The target is a VOC family protein from Timonella senegalensis.

Target sequence: MRHPPLQLRSKNGTQLSDCLDCTLPHELAQWWAKTLGRDVEPQDAEFIASMISKGFAREDETMQFNGALVWKSGAALTATATSPRLLFQEVPESKKVKNRLHLDVYVEEGTLDQAKDDLLERGATFMHRGSQGPHHWYTFQDPEGNEFCVAER

Starting nanobody, numbered sequentially along the chain: DVQLQESGGGSVQAGGSLTLSCTASGLISSLTLMGWYRQAPGKERELIATIASTGVAEYKDSVQGRFIITRDNTGDNTKSTVTLQMNRLKPEDTAVYYCNTYDFLRLRQTWGQGTRVTVSS

Co-folded model of the target and the binder:
Amino acid sequence: MRHPPLQLRSKNGTQLSDCLDCTLPHELAQWWAKTLGRDVEPQDAEFIASMISKGFAREDETMQFNGALVWKSGAALTATATSPRLLFQEVPESKKVKNRLHLDVYVEEGTLDQAKDDLLERGATFMHRGSQGPHHWYTFQDPEGNEFCVAER
Amino acid sequence: DVQLQESGGGSVQAGGSLTLSCTASGLISSLTLMGWYRQAPGKERELIATIASTGVAEYKDSVQGRFIITRDNTGDNTKSTVTLQMNRLKPEDTAVYYCNTYDFLRLRQTWGQGTRVTVSS
Repeated sequence: MRHPPLQLRSKNGTQLSDCLDCTLPHELAQWWAKTLGRDVEPQDAEFIASMISKGFAREDETMQFNGALVWKSGAALTATATSPRLLFQEVPESKKVKNRLHLDVYVEEGTLDQAKDDLLERGATFMHRGSQGPHHWYTFQDPEGNEFCVAER
Repeated sequence: DVQLQESGGGSVQAGGSLTLSCTASGLISSLTLMGWYRQAPGKERELIATIASTGVAEYKDSVQGRFIITRDNTGDNTKSTVTLQMNRLKPEDTAVYYCNTYDFLRLRQTWGQGTRVTVSS
């Protein structure tokens, strides 16, 4: 018996949302916000408290981070004109293998070597230099071991 | 993301009724809470009613028994319409009413543009 293939179709495009699994979503979101020059999405402590009081959430699903009540399960970077919202989601599993998706980061100011030095100072791990023709990039791991590449624009 | 379309506002005399409608589409799931807030002139925005995908509703005390929130999902929750039936309206119900969704999976609120309701004595 033959099933028809799944068909993804929309005249406005199928919606896509990005999520990065991690151990410490608030710390990792802050790290990436600084790396990308983007903002961490504020969480509304009053809303969170109301969800607990109405029974839609439990207190153990929250935490304090930098003096604010936040959801334990995640943090996000706000979308920009050029980059979609990025959610960091807490998962119980440790990373065991190389990621099959990764971020590519383009240096907008300064040099690629300056970016490398800054990333190392902030706790990224350098993996290797790659090249194709006259172009090269650096591969790093973020503080939780997620691979990403850095190149000049 | 979620797209919201609101309708149904307007003016009515005290004691009258109005129905507000809000259709949400886009990244909607069974984990999407929908609701209505309102903001009266010079006051902070307040949550007045919520409804879960299960149909469980919660109301602020000041509207309990007068307002009825209902929710009609498409079969897979990719599109949901929420209706707020407002009965026995009072002048203090005068406000801009905002549809809101909250996605517990993505930790994201989305707001409608607002619909003005005016209740004259």

Every structure and binding effect described here was computed, not measured.

## Mutant 1: L33F/E58W/Y102S

Binding with L33F/E58W/Y102S was predicted to worsen, and no reliable pose emerged. In the starting nanobody, CDR1's L33 lay against the target's M51 and F56, and CDR2's E58 also touched F56. CDR3's Y102 rested on the target's F47 and W71 and hydrogen-bonded to the latter. Adding two bulky rings while removing a third may have spoiled the fit, but no single substitution could be blamed.

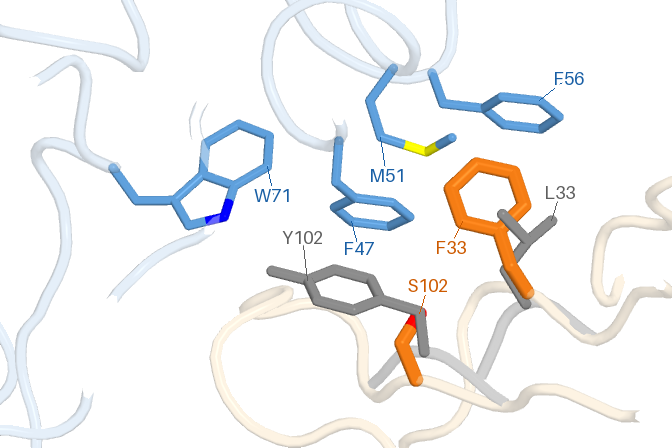
L33F and Y102S laid onto the earlier pose near target F47, M51, F56 and W71, with old side chains gray, new ones orange and target residues blue. The close-ups each come from a single predicted structure, whose polar contacts are dashed; some don't hold up in repeat predictions, and the text doesn't count them.

## Mutant 2: L105R

Predicted affinity after L105R was essentially unchanged. The CDR3 leucine only grazed the target's L87 and Q89, and arginine made a hydrogen bond to Q89. That bond brought no clear gain, so the starting design remained the current lead.

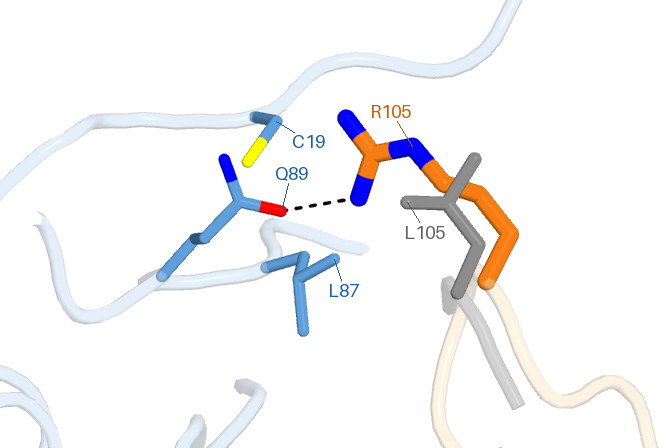
L105R beside target C19, L87 and Q89.

## Mutant 3: F104W/L105S

F104W/L105S was evaluated for its effect on binding, and the computed call was neutral. In CDR3, tryptophan kept F104's contact with the target's M51 and also reached W71, while serine stayed as peripheral as L105 had been. The binder's L33 traded target F56 for F47, so the packing seemed rearranged more than strengthened.

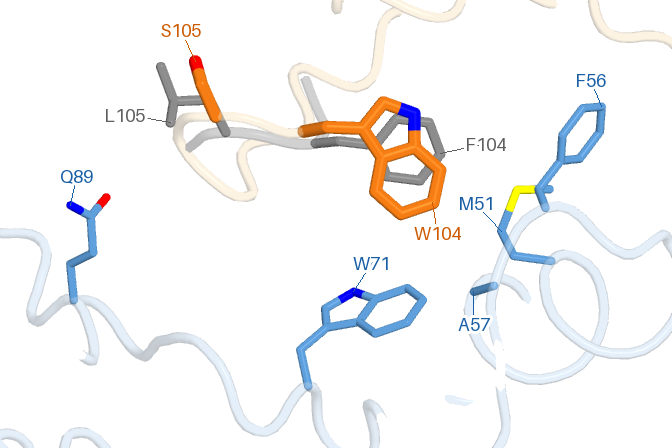
F104W and L105S with target M51, F56, A57, W71 and Q89.

## Mutant 4: L27F/L33R

Modelled binding with L27F/L33R worsened, leaving no trustworthy pose. Both positions were in CDR1, where L27 had touched the target's Q15. A charged arginine was a plausible mismatch for the greasy M51 and F56 that L33 had covered, though L27F could also have contributed.

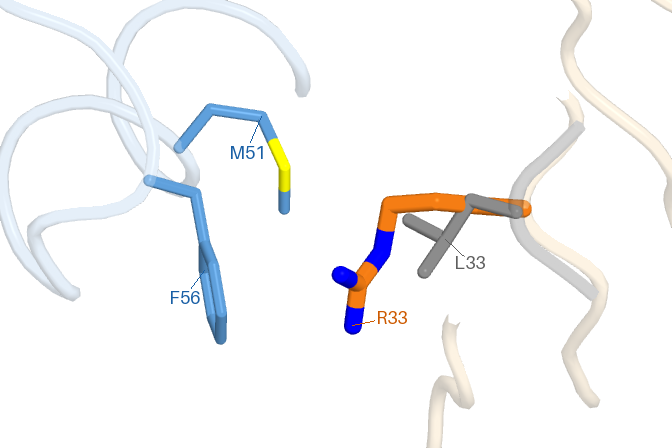
L33R near target M51 and F56.

## Mutant 5: L33Q

Affinity after L33Q was predicted to fall, again without a dependable pose. This time the change at position 33 stood alone. Glutamine is close to leucine in size but polar, which suggested that the target's M51 and F56 needed a hydrophobic partner.

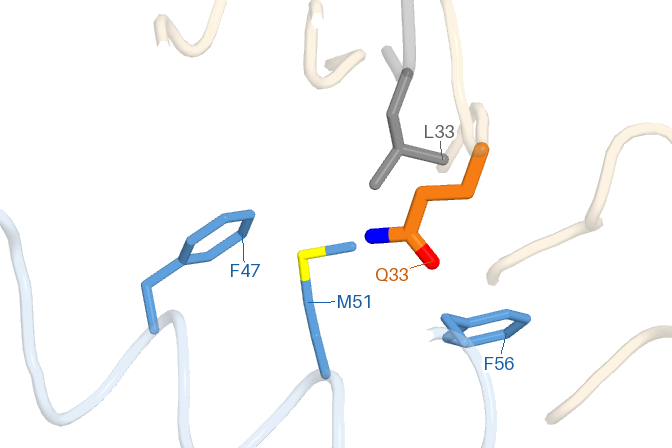
L33Q near target F47, M51 and F56.

## Mutant 6: F104Y

The computed verdict on F104Y was neutral. Tyrosine sat on the target's M51 as phenylalanine had, and its hydroxyl found no partner. Nearby, the binder's Y102 gained a contact with M51, while L107 lost its backbone hydrogen bond to the target's R85.

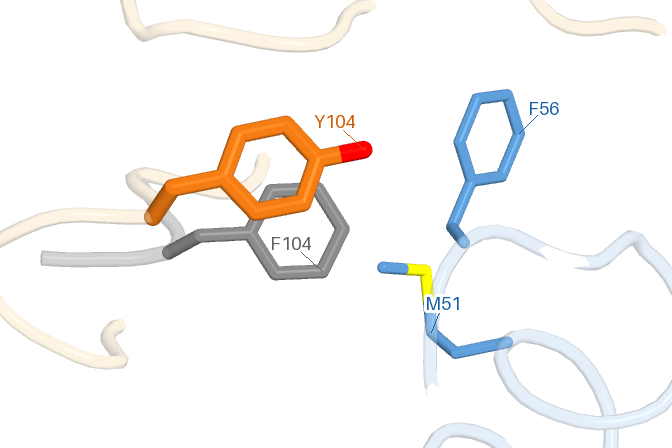
F104Y beside target M51 and F56.

## Mutant 7: L27I

Binding with L27I was predicted to hold. Isoleucine gave up the leucine's contact with the target's Q15 and made no lasting replacement, so that contact probably contributed little.

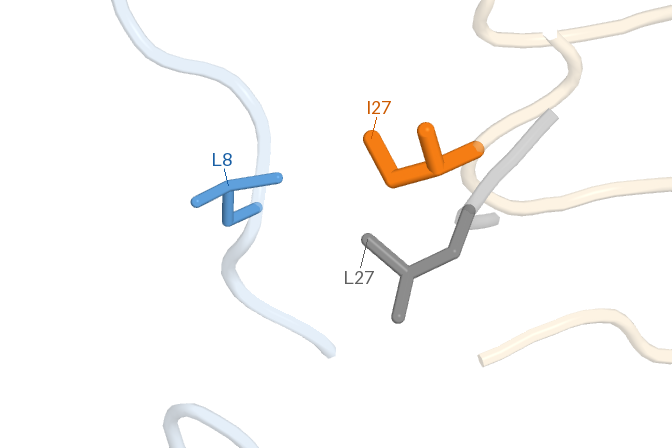
L27I near target L8, with the old binder laid onto the new pose.

## Mutant 8: R106E

Modelled affinity after R106E stayed about level. CDR3's R106 had sat close to the target's R85, positive against positive. Glutamate turned that into a salt bridge and kept both the hydrogen bond to target S17 and the backbone bond to R85. The contacts looked more attractive, and they did not explain the lack of improvement.

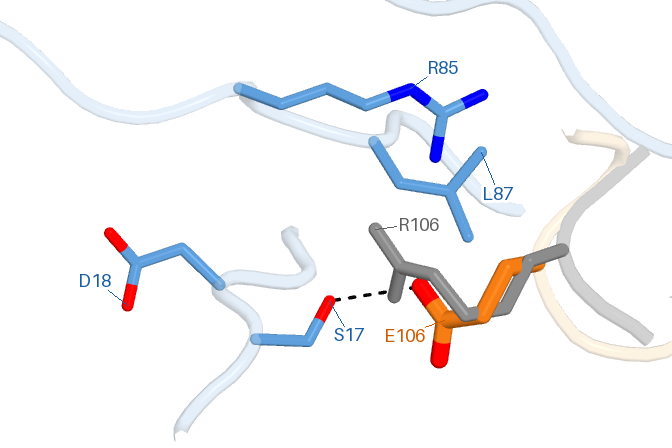
R106E with target S17, D18, R85 and L87.

## Mutant 9: V56T

For V56T, the predicted effect on binding was favorable, and this mutant became the current lead. The CDR2 valine had made no stable contact, and the similarly shaped but more polar threonine just brushed the target's F56. Over in CDR3, R106 gained packing against target L87 and a hydrogen bond to the backbone of D18. The benefit may therefore have been indirect.

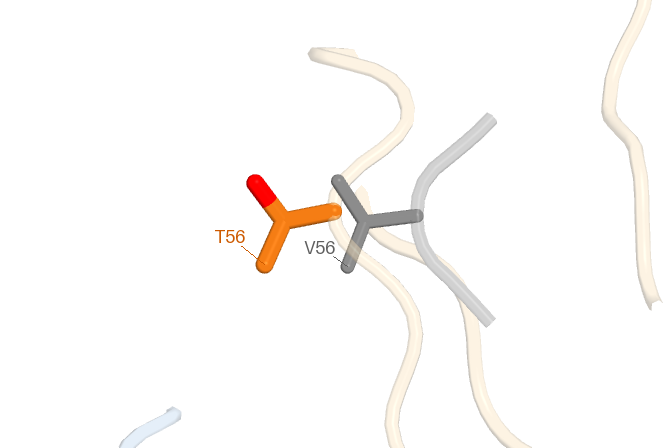
V56T, with no target residue close enough to be drawn.

## Mutant 10: L33R/T56I/R108K

Binding with L33R/T56I/R108K was predicted to worsen sharply, and no credible pose was found. The mutant put a charge against the target's M51 and F56, removed the newly added threonine, and replaced CDR3's R108, which in the current lead formed a salt bridge with target E41. L33R was a natural suspect given mutant 5, but it was not isolated.

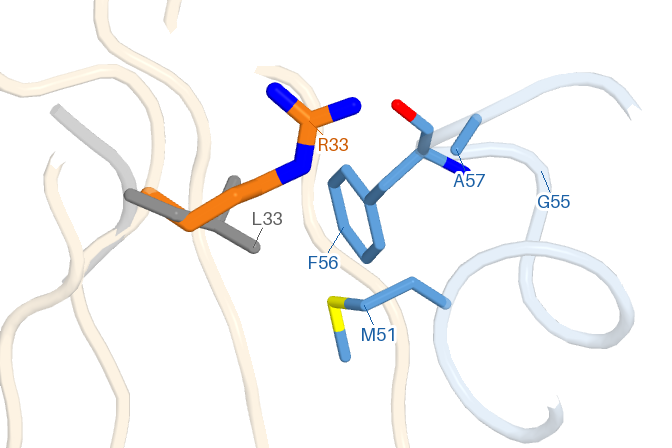
L33R laid onto the earlier pose near target M51, G55, F56 and A57.

## Mutant 11: L33F/F104A/L107I

Predicted affinity after L33F/F104A/L107I was about the same. F33 kept the contacts with the target's M51 and F56, consistent with a need for hydrophobicity more than for leucine itself. Alanine lost F104's packing on target M51 and W71. In CDR3, I107 retained the leucine's contacts with target W71, G74 and R85 and added S73 and L87, so gains may have offset losses.

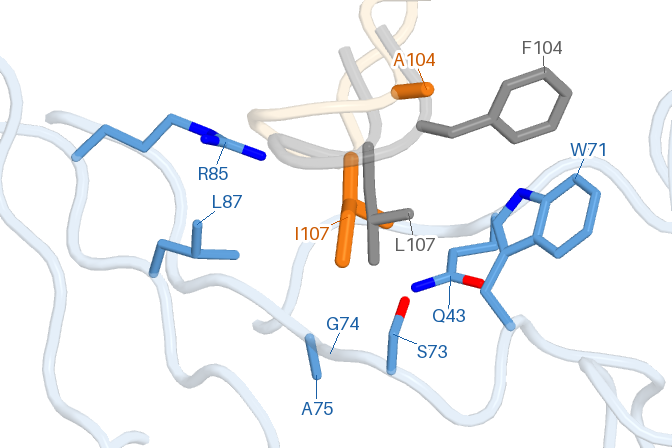
L107I and F104A with target Q43, W71, S73, G74, A75, R85 and L87.

## Mutant 12: Y102F

Y102F drew a neutral prediction for binding. Removing the hydroxyl ended the hydrogen bond to the target's W71, but the ring still lay against F47 and W71. The binder's F104 also slipped off target M51 and W71, while Q109 settled against F47. The hydrogen bond appeared dispensable.

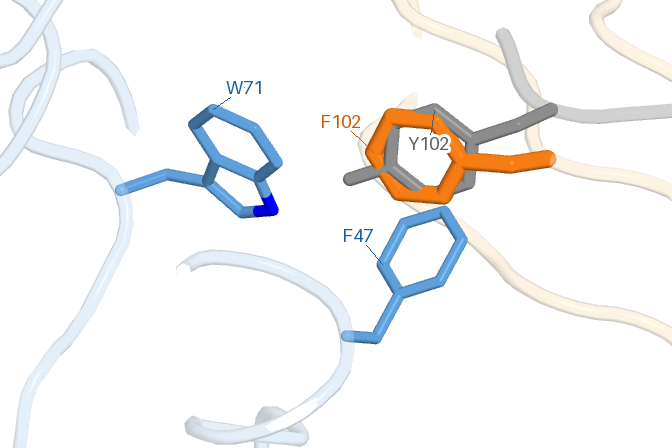
Y102F beside target F47 and W71.

## Mutant 13: R108Q/Q109E

Binding with R108Q/Q109E was predicted to improve, making this the current lead. R108 had paired with the target's E41 but also pressed against the like-charged R85, and Q109 had only skimmed F47. Neither new CDR3 residue held a contact.

Instead, the pose shifted. The binder's Y102 left target F47 and W71, L31 moved onto W71, S30 hydrogen-bonded to target E61, and T54 bonded to the backbone of target G55. The gain probably came from this new seating, though the two substitutions' roles could not be separated.

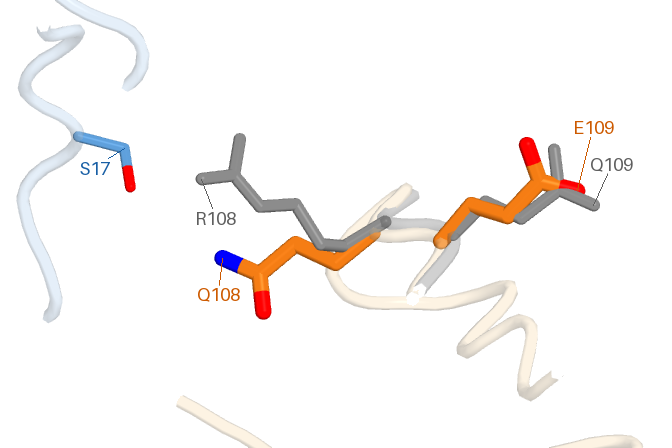
R108Q and Q109E near target S17, with the old binder laid onto the new pose.

## Mutant 14: I28R/Y102F/L107K

Computed affinity after I28R/Y102F/L107K rose, and all three substitutions were carried forward. L107 had leaned on the target's R85, whereas lysine formed a salt bridge with E41, albeit close to R85's positive charge. In CDR1, R28 lightly touched target Q89 where isoleucine had made no contact, and position 102 stayed off the interface. The binder's L31 gained packing on target E61, while L33 lost M51. The salt bridge was a plausible contributor, but was not tested alone.

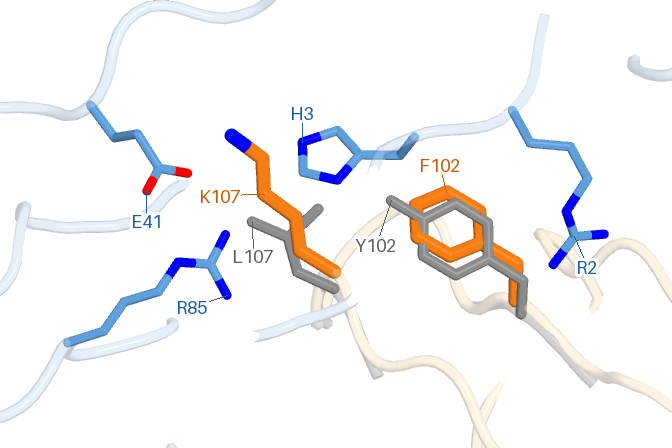
L107K and Y102F with target R2, H3, E41 and R85.

## Mutant 15: L105F

The modelled call on L105F was unfavorable. Once peripheral, L105 now nestled against the target's W71, S73 and G74, with a backbone hydrogen bond to R85. Phenylalanine kept most of this, trading S73 for A75 and L87, but the pose moved and the binder's E58 lost its salt bridge to target K54. The ring may have been too bulky to fit without displacing the nanobody.

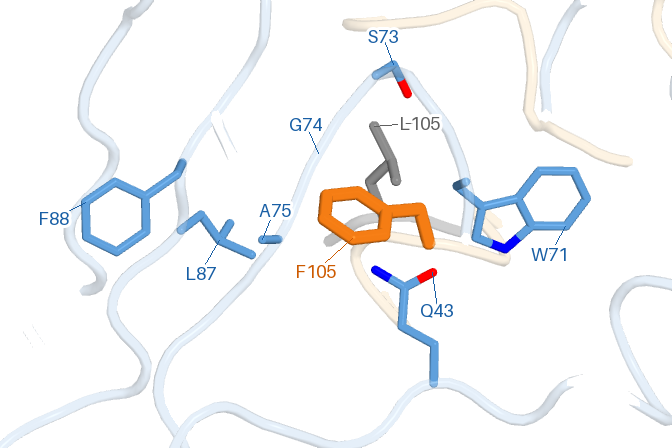
L105F among target Q43, W71, S73, G74, A75, L87 and F88.

## Mutant 16: L105R

Binding with L105R was predicted to be far worse, with no convincing pose. The same substitution had been harmless in mutant 2, when position 105 sat at the edge of the interface. With the leucine now tucked against the target's W71, S73 and G74, a long, charged side chain probably had no comfortable place to go.

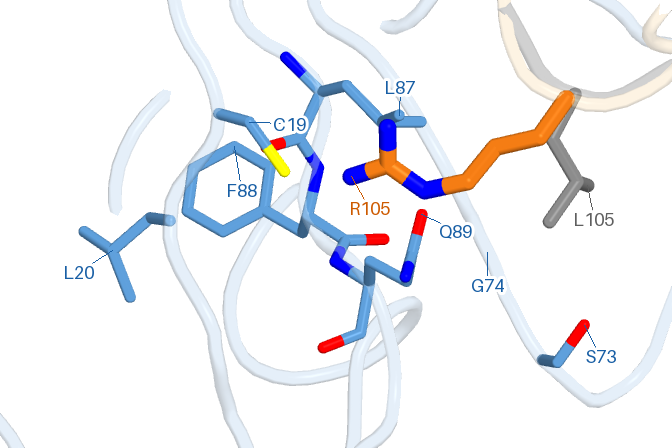
L105R laid onto the earlier pose near target C19, L20, S73, G74, L87, F88 and Q89.

## Mutant 17: Q108R

Predicted affinity after Q108R improved, and the substitution was kept. It restored the original arginine in a different setting: where glutamine had no stable contact, R108 now only brushed the target's S17. The binder's K107 also no longer sat close to target R85. Relief of that repulsion may have helped, since the direct contact explained little.

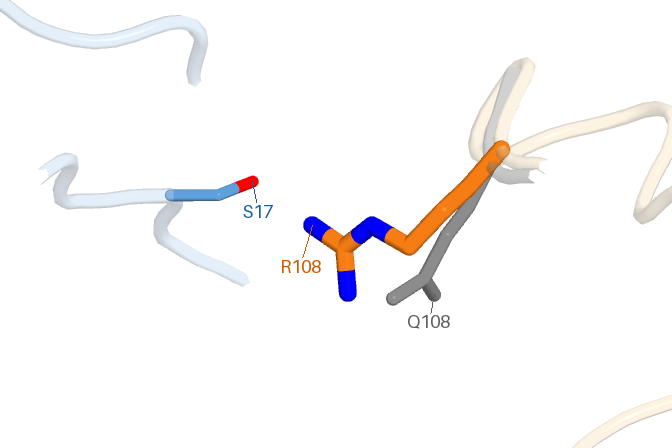
Q108R near target S17.

## What the target wants

Mutant 17 was the best design overall. It carried I28R/V56T/Y102F/L107K/Q109E, had a confidently modelled interface, and was predicted to bind far better than the starting nanobody.

Final sequence: DVQLQESGGGSVQAGGSLTLSCTASGLRSSLTLMGWYRQAPGKERELIATIASTGTAEYKDSVQGRFIITRDNTGDNTKSTVTLQMNRLKPEDTAVYYCNTFDFLRKRETWGQGTRVTVSS

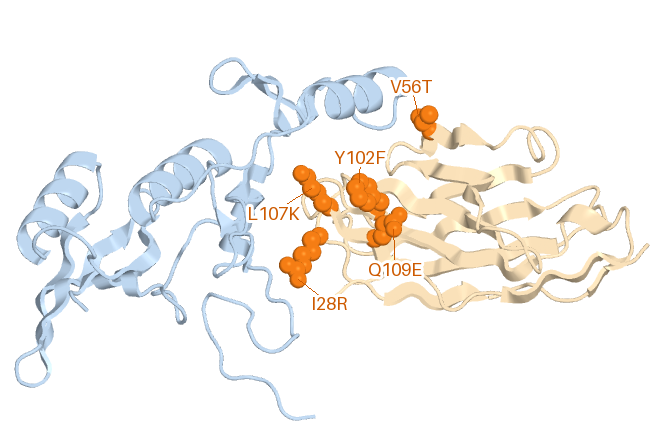
The final complex, with the target pale blue, the binder pale orange and side chains that differ from the start as orange spheres.

The predictions favored hydrophobic cover for the target's F47, M51, F56 and W71. In the final pose, the binder's F104 spanned F47, M51 and W71, L31 also lay on W71, and L33, T50, A52, T56 and E58 surrounded F56. Position 104 had accepted other aromatic rings in the earlier pose, and even alanine alongside other substitutions. At 105, leucine fitted against target W71, S73, G74 and L87 while its backbone bonded to R85.

Around this core, the models favored well-placed polar partners. Small hydroxyl-bearing residues suited binder positions 30, 54 and 56, with S30 bonding to target E61 and both threonines to the backbone of target G55. The binder's R106 and the backbone of R28 bonded to target Q89. Two salt bridges joined binder E58 to target K54 and binder K107 to target E41.

The predictions argued against polar or charged residues at binder position 33 and, in the final pose, against phenylalanine or arginine at 105. They did not reward every added hydrogen bond or salt bridge, and what a position tolerated depended on how the nanobody was seated.